How do you get one helix to grip a surface where small hydrophobic patches sit among glutamates and exposed loop backbone? That is the problem posed by this site on an archaeal DUF3795 domain-containing protein. Every structure and binding outcome below is computed, not measured.

Target: MDKTKLVARCGLWCGACRAYLLQKKDLFEEKGYKRGCNGCWIQNKNCAFLRKKCGRLGKKIDFCFECDEIPCAALEKLDDGYKKRYHVSLIGNLSRMKEIGLENWILEQEELYKCPECGGEICVHDFECFDCNLKHDPNLEKGENN

Starting minibinder: SKEAKEQRIISYEVLITILERRIRHARKRLGRGVLSGEKEREVERKLREYEAQLADAQRQAALVRASN

Here is the predicted structure of the unmutated complex.
Amino acid sequence: MDKTKLVARCGLWCGACRAYLLQKKDLFEEKGYKRGCNGCWIQNKNCAFLRKKCGRLGKKIDFCFECDEIPCAALEKLDDGYKKRYHVSLIGNLSRMKEIGLENWILEQEELYKCPECGGEICVHDFECFDCNLKHDPNLEKGENN
Amino acid sequence: SKEAKEQRIISYEVLITILERRIRHARKRLGRGVLSGEKEREVERKLREYEAQLADAQRQAALVRASN
């Protein structure tokens, strides 16, 4: 299993993405959604950022952290939305990947989005474990440690 | 090399962060007092394992930092 394919070009962990989890776990009917995703490296057509906002990803560069224009206005707008809605900084993720390397970053993301009750996979967009339905926002619990 | 040493230190720091989070979660679950006896023993066992792994990771990181 090549988990590097789940590192989104814009800095999201696809392992916690709603569309990815719906497809991986076959939860479309149960959750009432129609669209899945296999990640940026396999399937680009469901990502408006890649299709409409950036002319460099998937051509000259593979990740936003490789871009000389980082952080560009398009990425900043996407990042602002993610911070407000999901408490995730995509620009922060890109910086962390560069600092610690992709392998270590994947380990951190897998742990961050692991359900504390069942060990299943938490969806960042719904604040919910897609294995046991526990409501949980792992990006707010960092303020719970003493 | 200097780069290899730094990468090893980074890897231990990441592992330590992961283990600290696992320990906090296990302690919080045990502190709630709502687990069945069998589940409680399982969480206690994992907590002891995580604590041992954390101590070893901290020791290994210190050895790497002290190495040439």
């Amino acid at each position: 299993m090549d988990k590097t394919k789940l590192v989104a070009r814009c800095g999201l962990w696809c392992g916690a993405c709603r569309a990815y989890l719906l497809q991986k776990k076959d939860l479309f009917e149960e959750k009432g959604y129609k669209r899945g995703c296999n990640g940026c490296w396999i399937q680009n057509k469901n990502c408006a950022f890649l299709r409409k906002k950036c002319g460099r990803l998937g051509k000259k560069i593979d990740f936003c952290f490789e871009c000389d224009e980082i952080p560009c206005a398009a990425l900043e707008k996407l990042d602002d939305g993610y911070k407000k809605r999901y408490h995730v900084s995509l620009i922060g993720n890109l910086s962390r990947m560069k600092e610690i390397g992709l392998e270590n970053w994947i380990l951190e993301q897998e742990e961050l989005y692991k359900c504390p009750e069942c060990g299943g996979e938490i969806c960042v967009h719904d604040f919910e474990c897609f294995d046991c339905n526990l409501k949980h926002d792992p990006n707010l619990e960092k303020g719970e440690n003493n | 090399s200097k780069e290899a040493k730094e990468q090893r230190i980074i890897s231990y720091e990441v592992l330590i962060t992961i283990l600290e989070r696992r320990i906090r979660h296990a302690r919080k679950r045990l502190g709630r007092g709502v687990l069945s006896g069998e589940k409680e023993r399982e969480v206690e066992r994992k907590l002891r394992e995580y604590e041992a792994q954390l101590a070893d990771a901290q020791r290994q990181a210190a050895l790497v930092r002290a190495s040439n």

The binder has 68 residues, and all mutations fall in its first helix. Any residue numbered 96 or higher belongs to the target. Each mutant is built on and compared with the current lead, initially the starting design.

The first mutant combines p.Gln7Ala and p.Ile10Val. Gln7 grazes target Ile100 and Asn104, while Ile10 rests against Ile100. Predicted affinity is severely compromised, and no reliable binding pose emerges. Shortening both side chains may leave Ile100 poorly covered, though their effects cannot be separated.

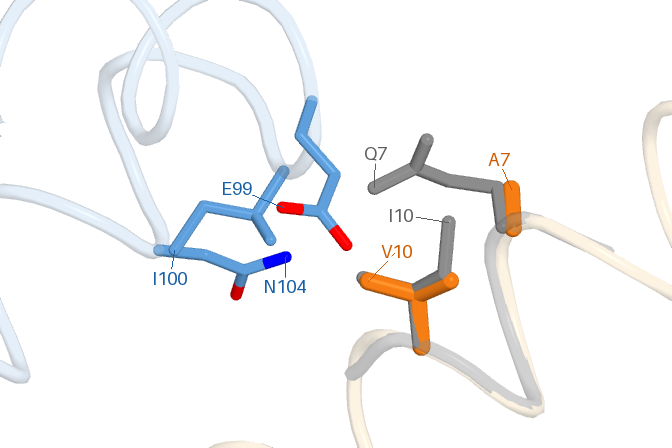
Binder p.Gln7Ala and p.Ile10Val are overlaid on the lead's pose near Ile100 and Asn104, with old side chains gray, new ones orange and target residues blue. Here and below, any dashes link polar atoms that lie close in one sampled model; some don't hold up in repeat predictions, and the text doesn't count them.

Next come p.Arg21Trp and p.Arg24Thr. Arg21 lies against Glu111 and Leu112, hydrogen-bonds to their backbone and forms salt bridges with Glu111 and Glu141; Arg24 has no steady partner. Against the current lead, this mutant is predicted to be far worse, with no convincing placement. A rigid indole may fit badly where a flexible chain lay.

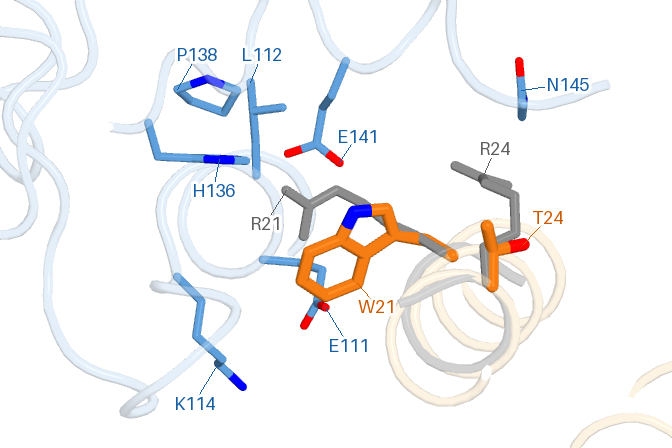
Overlay of p.Arg21Trp and p.Arg24Thr near target Glu111, Leu112 and Glu141.

With p.Ile18Lys, p.Arg24Ser and p.Lys28Asn, only Ile18 starts with steady contacts, to Leu107 and Glu111. In this variant, the modelled interaction is greatly weakened and the pose uncertain. Placing a charge against Leu107 is a plausible cause.

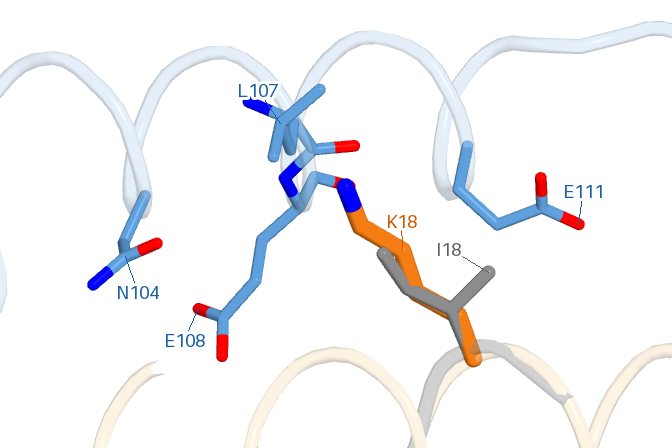
Overlay of p.Ile18Lys near target Leu107 and Glu111.

The mutations p.Glu6Arg and p.Lys28Trp replace two residues without regular target contacts. Predicted affinity improves, making this the current lead. Trp28 lies against Pro116, Glu117 and Leu134, while Arg6 only brushes Glu99. The pose shifts: Thr17 and Arg21 reach Glu108, Ser11 loses its hydrogen bond to Asn104, and Arg21 gives up its bonds to Leu112 and Glu141. The indole's new packing probably matters most, but neither mutation is tested alone.

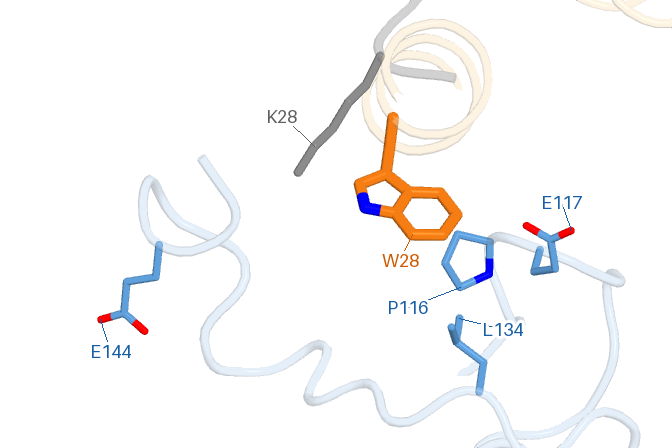
Binder p.Lys28Trp beside target Pro116, Glu117 and Leu134.

Now take p.Arg24Val and p.His25Tyr. In this lead Arg24 leans on Glu141, while His25 touches Pro116 and hydrogen-bonds to Glu141. Compared with the current lead, the prediction is far worse and gives no trustworthy pose. Disturbing both contacts with Glu141 may be responsible.

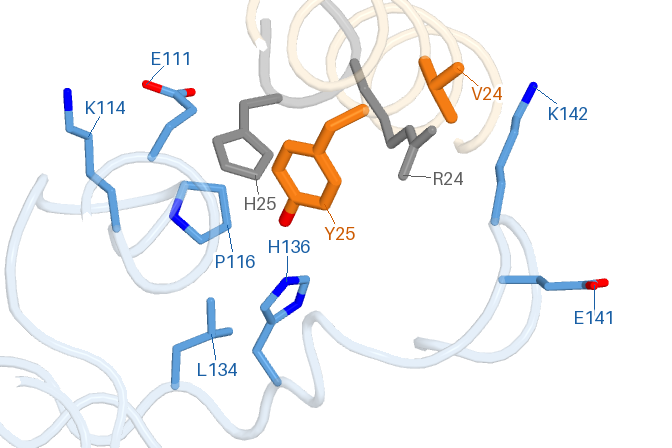
Binder p.Arg24Val and p.His25Tyr near target Pro116 and Glu141.

The pair p.Ile18Asn and p.Arg22Leu alters two neighbours of Glu111: Ile18 packs against it and Leu107, and Arg22 forms a salt bridge with it. Here the computed interaction is much weaker, with no settled pose. Swapping the polar and nonpolar positions probably costs both packing and charge pairing.

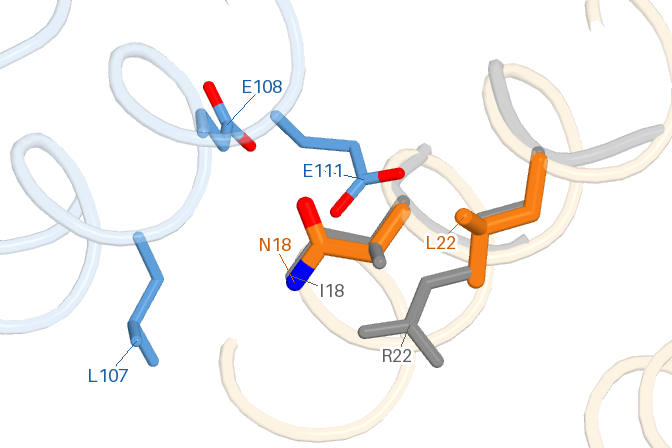
Overlay of p.Ile18Asn and p.Arg22Leu near target Leu107 and Glu111.

Another mutant, p.Arg24Lys with p.His25Arg, revisits the two residues touching Glu141, of which His25 also meets Pro116. Predicted affinity improves, and both mutations join the current lead. Lys24 hydrogen-bonds to the backbone of Pro138 and Leu140. Arg25 engages both backbone and carboxylate of Glu111 and lies along Lys114 and Pro116. Trp28 gains His136, while Ile18 loses Leu107. The new polar bonds seem to outweigh any repulsion from Lys114.

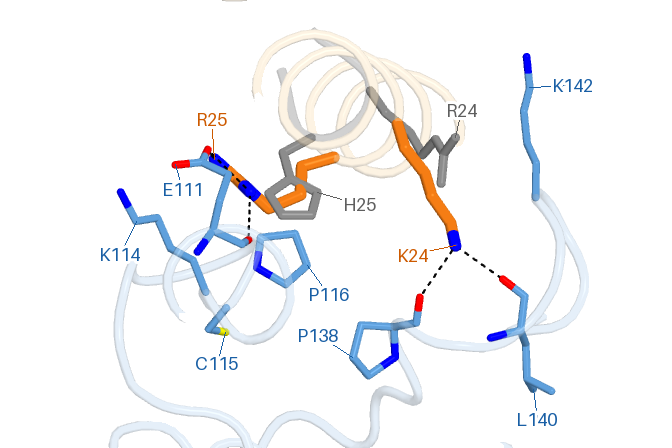
Binder p.Arg24Lys and p.His25Arg among target Glu111, Lys114, Pro138 and Leu140.

Consider p.Thr17Lys and p.Arg22Lys. Thr17 hydrogen-bonds to Arg96 and touches Glu108; Arg22 pairs with Glu111. This mutant is predicted to bind worse than the current lead. Lys17 gains a salt bridge to Glu108 and Lys22 keeps the one to Glu111, but they sit near Arg96 and Lys114 respectively. Those like charges, plus hydrogen bonds lost at binder positions 17, 21 and 24, may explain the drop.

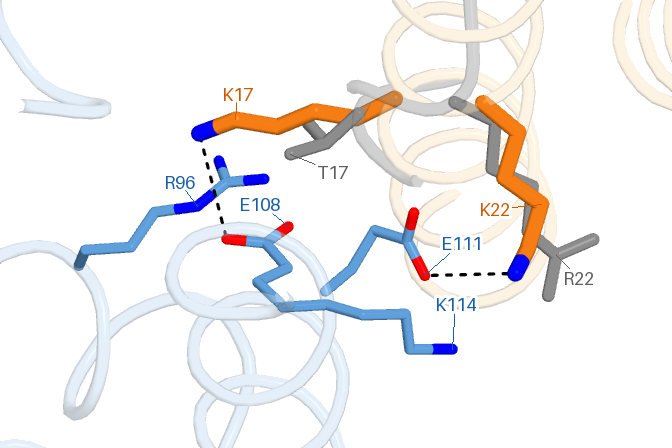
Binder p.Thr17Lys and p.Arg22Lys with target Arg96, Glu108, Glu111 and Lys114.

In p.Ile18Tyr with p.Arg25Asp, both outgoing residues contact Glu111, and Arg25 also meets Lys114 and Pro116. Expected affinity falls sharply, and the binder cannot be placed reliably. Tyrosine may crowd Glu111, or aspartate may repel it in the lead's orientation.

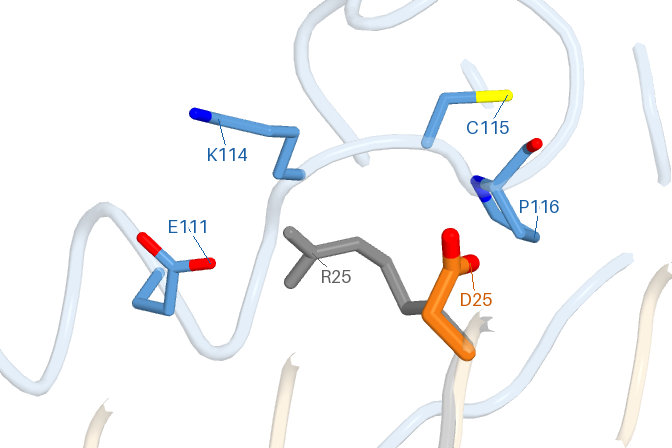
Overlay of p.Arg25Asp near target Glu111, Lys114 and Pro116.

Next, p.Arg22Tyr and p.Arg32Thr replace a salt-bridge partner of Glu111 and a residue that just skims Leu134. Relative to the current lead, the prediction is far worse, with no dependable pose. Arg22 has the more substantial contact, so its loss is the likelier cause.

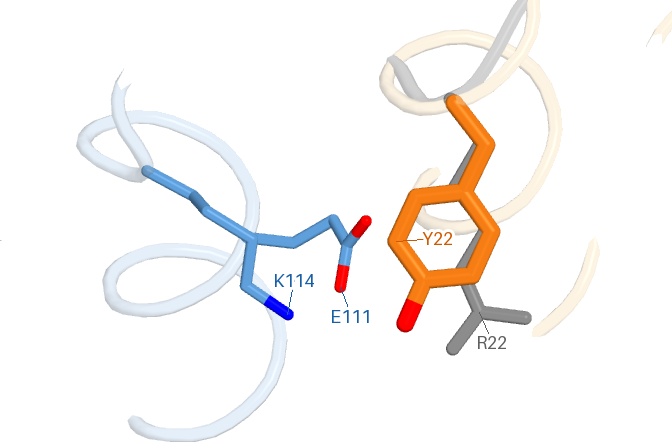
Overlay of p.Arg22Tyr near target Glu111 and Lys114.

For p.Arg6Ala and p.Arg29Glu, the existing contacts are light: Arg6 with Glu99, and Arg29 with Pro116 and Glu117. In this variant, the predicted interaction is greatly weakened and the pose unresolved. Such faint contacts hardly explain that, though Glu29 might repel Glu117.

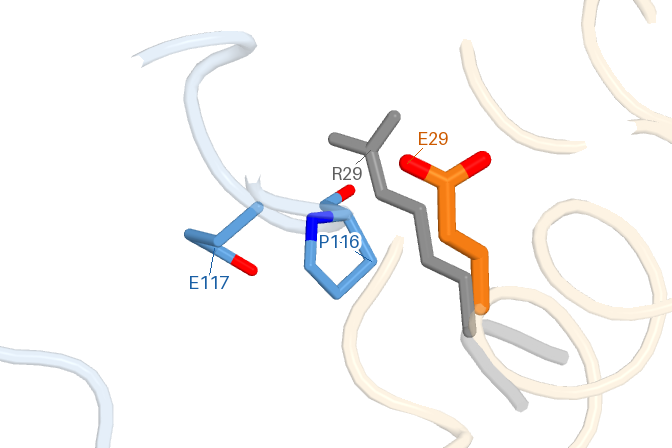
Binder p.Arg29Glu beside target Pro116 and Glu117.

Then come p.Glu13Ala, p.Arg22Glu and p.Lys24Val. Glu13 sits near the like-charged Glu99, Arg22 pairs with Glu111, and Lys24 bonds to the backbone of Pro138 and Leu140. Predicted affinity is badly compromised, leaving no clear pose. Any relief near Glu99 is probably swamped by an acid facing Glu111 and the missing backbone bonds.

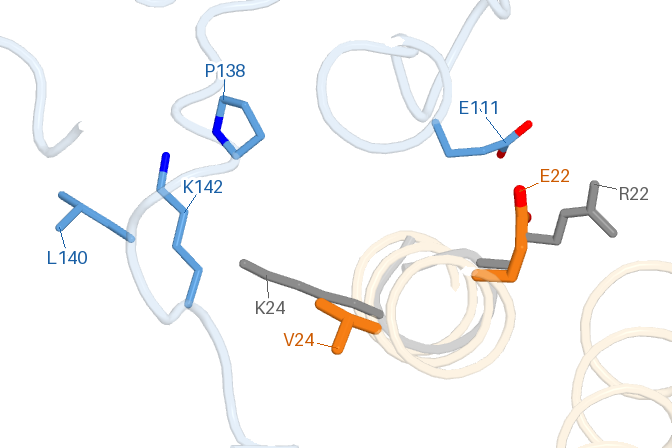
Binder p.Arg22Glu and p.Lys24Val near target Glu111, Pro138 and Leu140.

Another triple is p.Val14Gln, p.Arg27Tyr and p.Arg29Asn. Val14 nestles against Ile100 and Asn104, Arg27 lies near Lys142, and Arg29 brushes Pro116 and Glu117. Against the current lead, modelled binding is far worse, without a credible pose. A longer, polar side chain on the Ile100 patch is my main suspect.

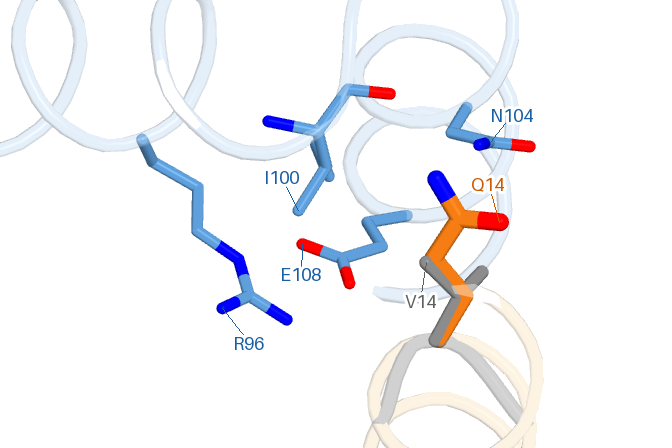
Overlay of p.Val14Gln near target Ile100 and Asn104.

The pair p.Ile10Trp and p.Trp28Thr changes both ends of the interface: Ile10 touches Ile100, and Trp28 covers Pro116, Leu134 and His136. The computed interaction is greatly weakened, and placement becomes uncertain. Too much bulk at position 10, too little at 28, or both could account for it.

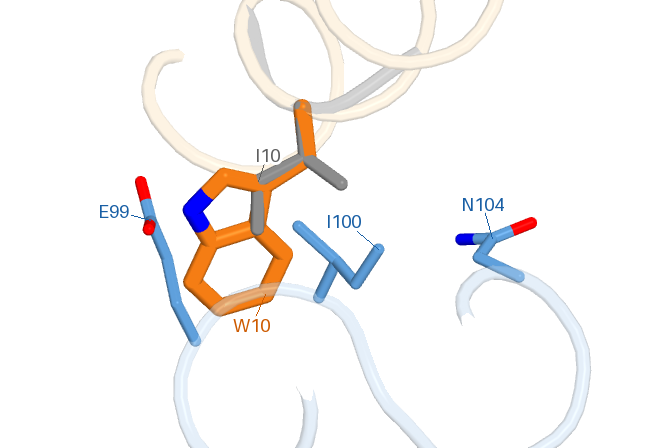
Overlay of p.Ile10Trp near target Glu99, Ile100 and Asn104.

With p.Arg25Tyr and p.Trp28Arg, the same tryptophan changes alongside the arginine contacting Glu111, Lys114 and Pro116. Predicted affinity drops steeply. In a shifted pose, Tyr25 meets Pro116 and hydrogen-bonds to His136, but Arg28 finds no lasting partner. The tyrosine's contacts apparently cannot replace the indole packing and the bonds to Glu111.

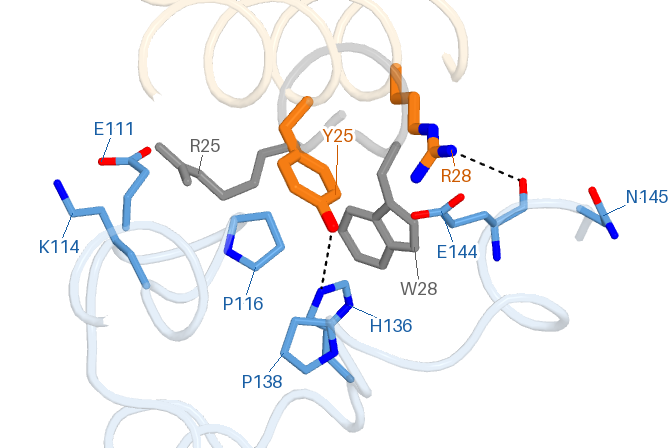
Binder p.Arg25Tyr and p.Trp28Arg near target Glu111, Pro116 and His136.

Now combine p.Thr17Tyr, p.Arg25Asp and p.Arg29Asn. Thr17 contacts Arg96 and Glu108, Arg25 bonds to Glu111, and Arg29 grazes Pro116 and Glu117. Predicted binding is about equivalent to that of the current lead, which stays. The binder moves: Tyr17 lies against Arg96 and Glu108, Asp25 hydrogen-bonds to His136 and the Asp137 backbone, and Asn29 to the Lys135 backbone. These gains may offset losses such as Val14 leaving Ile100 and Asn104. So Asp25 can be accommodated, depending on its company.

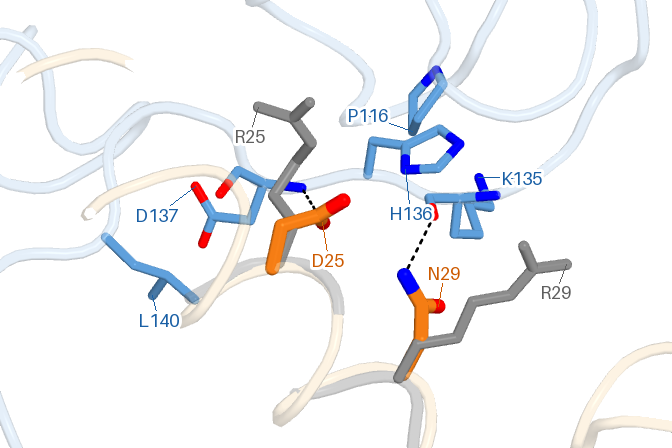
Binder p.Arg25Asp and p.Arg29Asn near target Lys135, His136 and Asp137, with the old binder laid onto the new pose.

The mutations p.Lys24Val and p.Arg27Tyr replace the hydrogen-bond donor to Pro138 and Leu140 and a positive charge near Lys142. In this variant, the modelled interaction is weakened. Val24 touches Glu141, Tyr27 makes no consistent contact, and Arg21 loses its bond to the Glu108 backbone. Valine's modest packing probably fails to repay the lost hydrogen bonds.

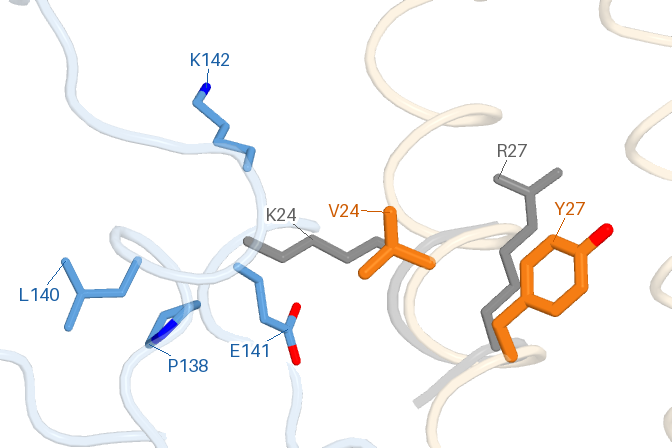
Binder p.Lys24Val and p.Arg27Tyr near target Pro138, Leu140, Glu141 and Lys142.

Take p.Arg21Ile, p.Lys24Met and p.Arg25Lys. All three outgoing residues bond to target backbone: Arg21 at Glu108, Lys24 at Pro138 and Leu140, and Arg25 at Glu111. Predicted affinity improves, and this becomes the current lead. Ile21 keeps the packing against Glu111 and Leu112, while Met24 spreads across Pro138, Glu141 and Lys142. Lys25 hydrogen-bonds to the backbone of Glu111, Leu112 and Lys114. Trp28 also gains Glu141, and Arg29 bonds to the Pro116 backbone. An ammonium group among carbonyls, flanked by nonpolar packing, plausibly suits this surface, though no single mutation can take the credit.

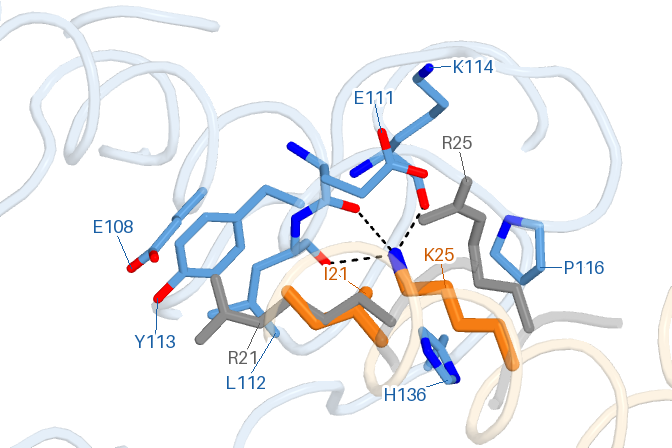
Binder p.Arg21Ile and p.Arg25Lys with target Glu111, Leu112, Lys114 and Pro116.

That mutant is the best of the series and is predicted to bind far better than the start, from which it differs by p.Glu6Arg, p.Arg21Ile, p.Arg24Met, p.His25Lys and p.Lys28Trp.

Its sequence: SKEAKRQRIISYEVLITILEIRIMKARWRLGRGVLSGEKEREVERKLREYEAQLADAQRQAALVRASN

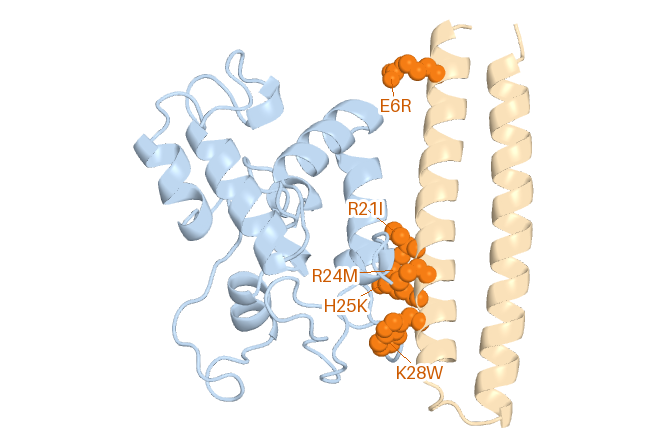
The whole final complex, with the target pale blue, the binder pale orange and side chains that differ from the start as orange spheres.

So what does this target want? The predictions favor an aliphatic stripe along the binder helix: Ile10 and Val14 over target Ile100, then Ile18 and Ile21 around Glu111 and Leu112. Beside it they favor Thr17 bonding to Arg96, Arg22 pairing with Glu111, Lys25 reaching backbone carbonyls and Arg29 pairing with Glu117. Position 24 does best with a long, flexible chain such as methionine, and position 28 with tryptophan across Pro116, Leu134 and His136.

Because the mutations come in groups, the cautions are inferences. The predictions lean against resizing Ile10, putting polar groups at 14 or 18, an indole at 21, short side chains at 24 or an acid at 29, and against giving up Arg22 or Trp28.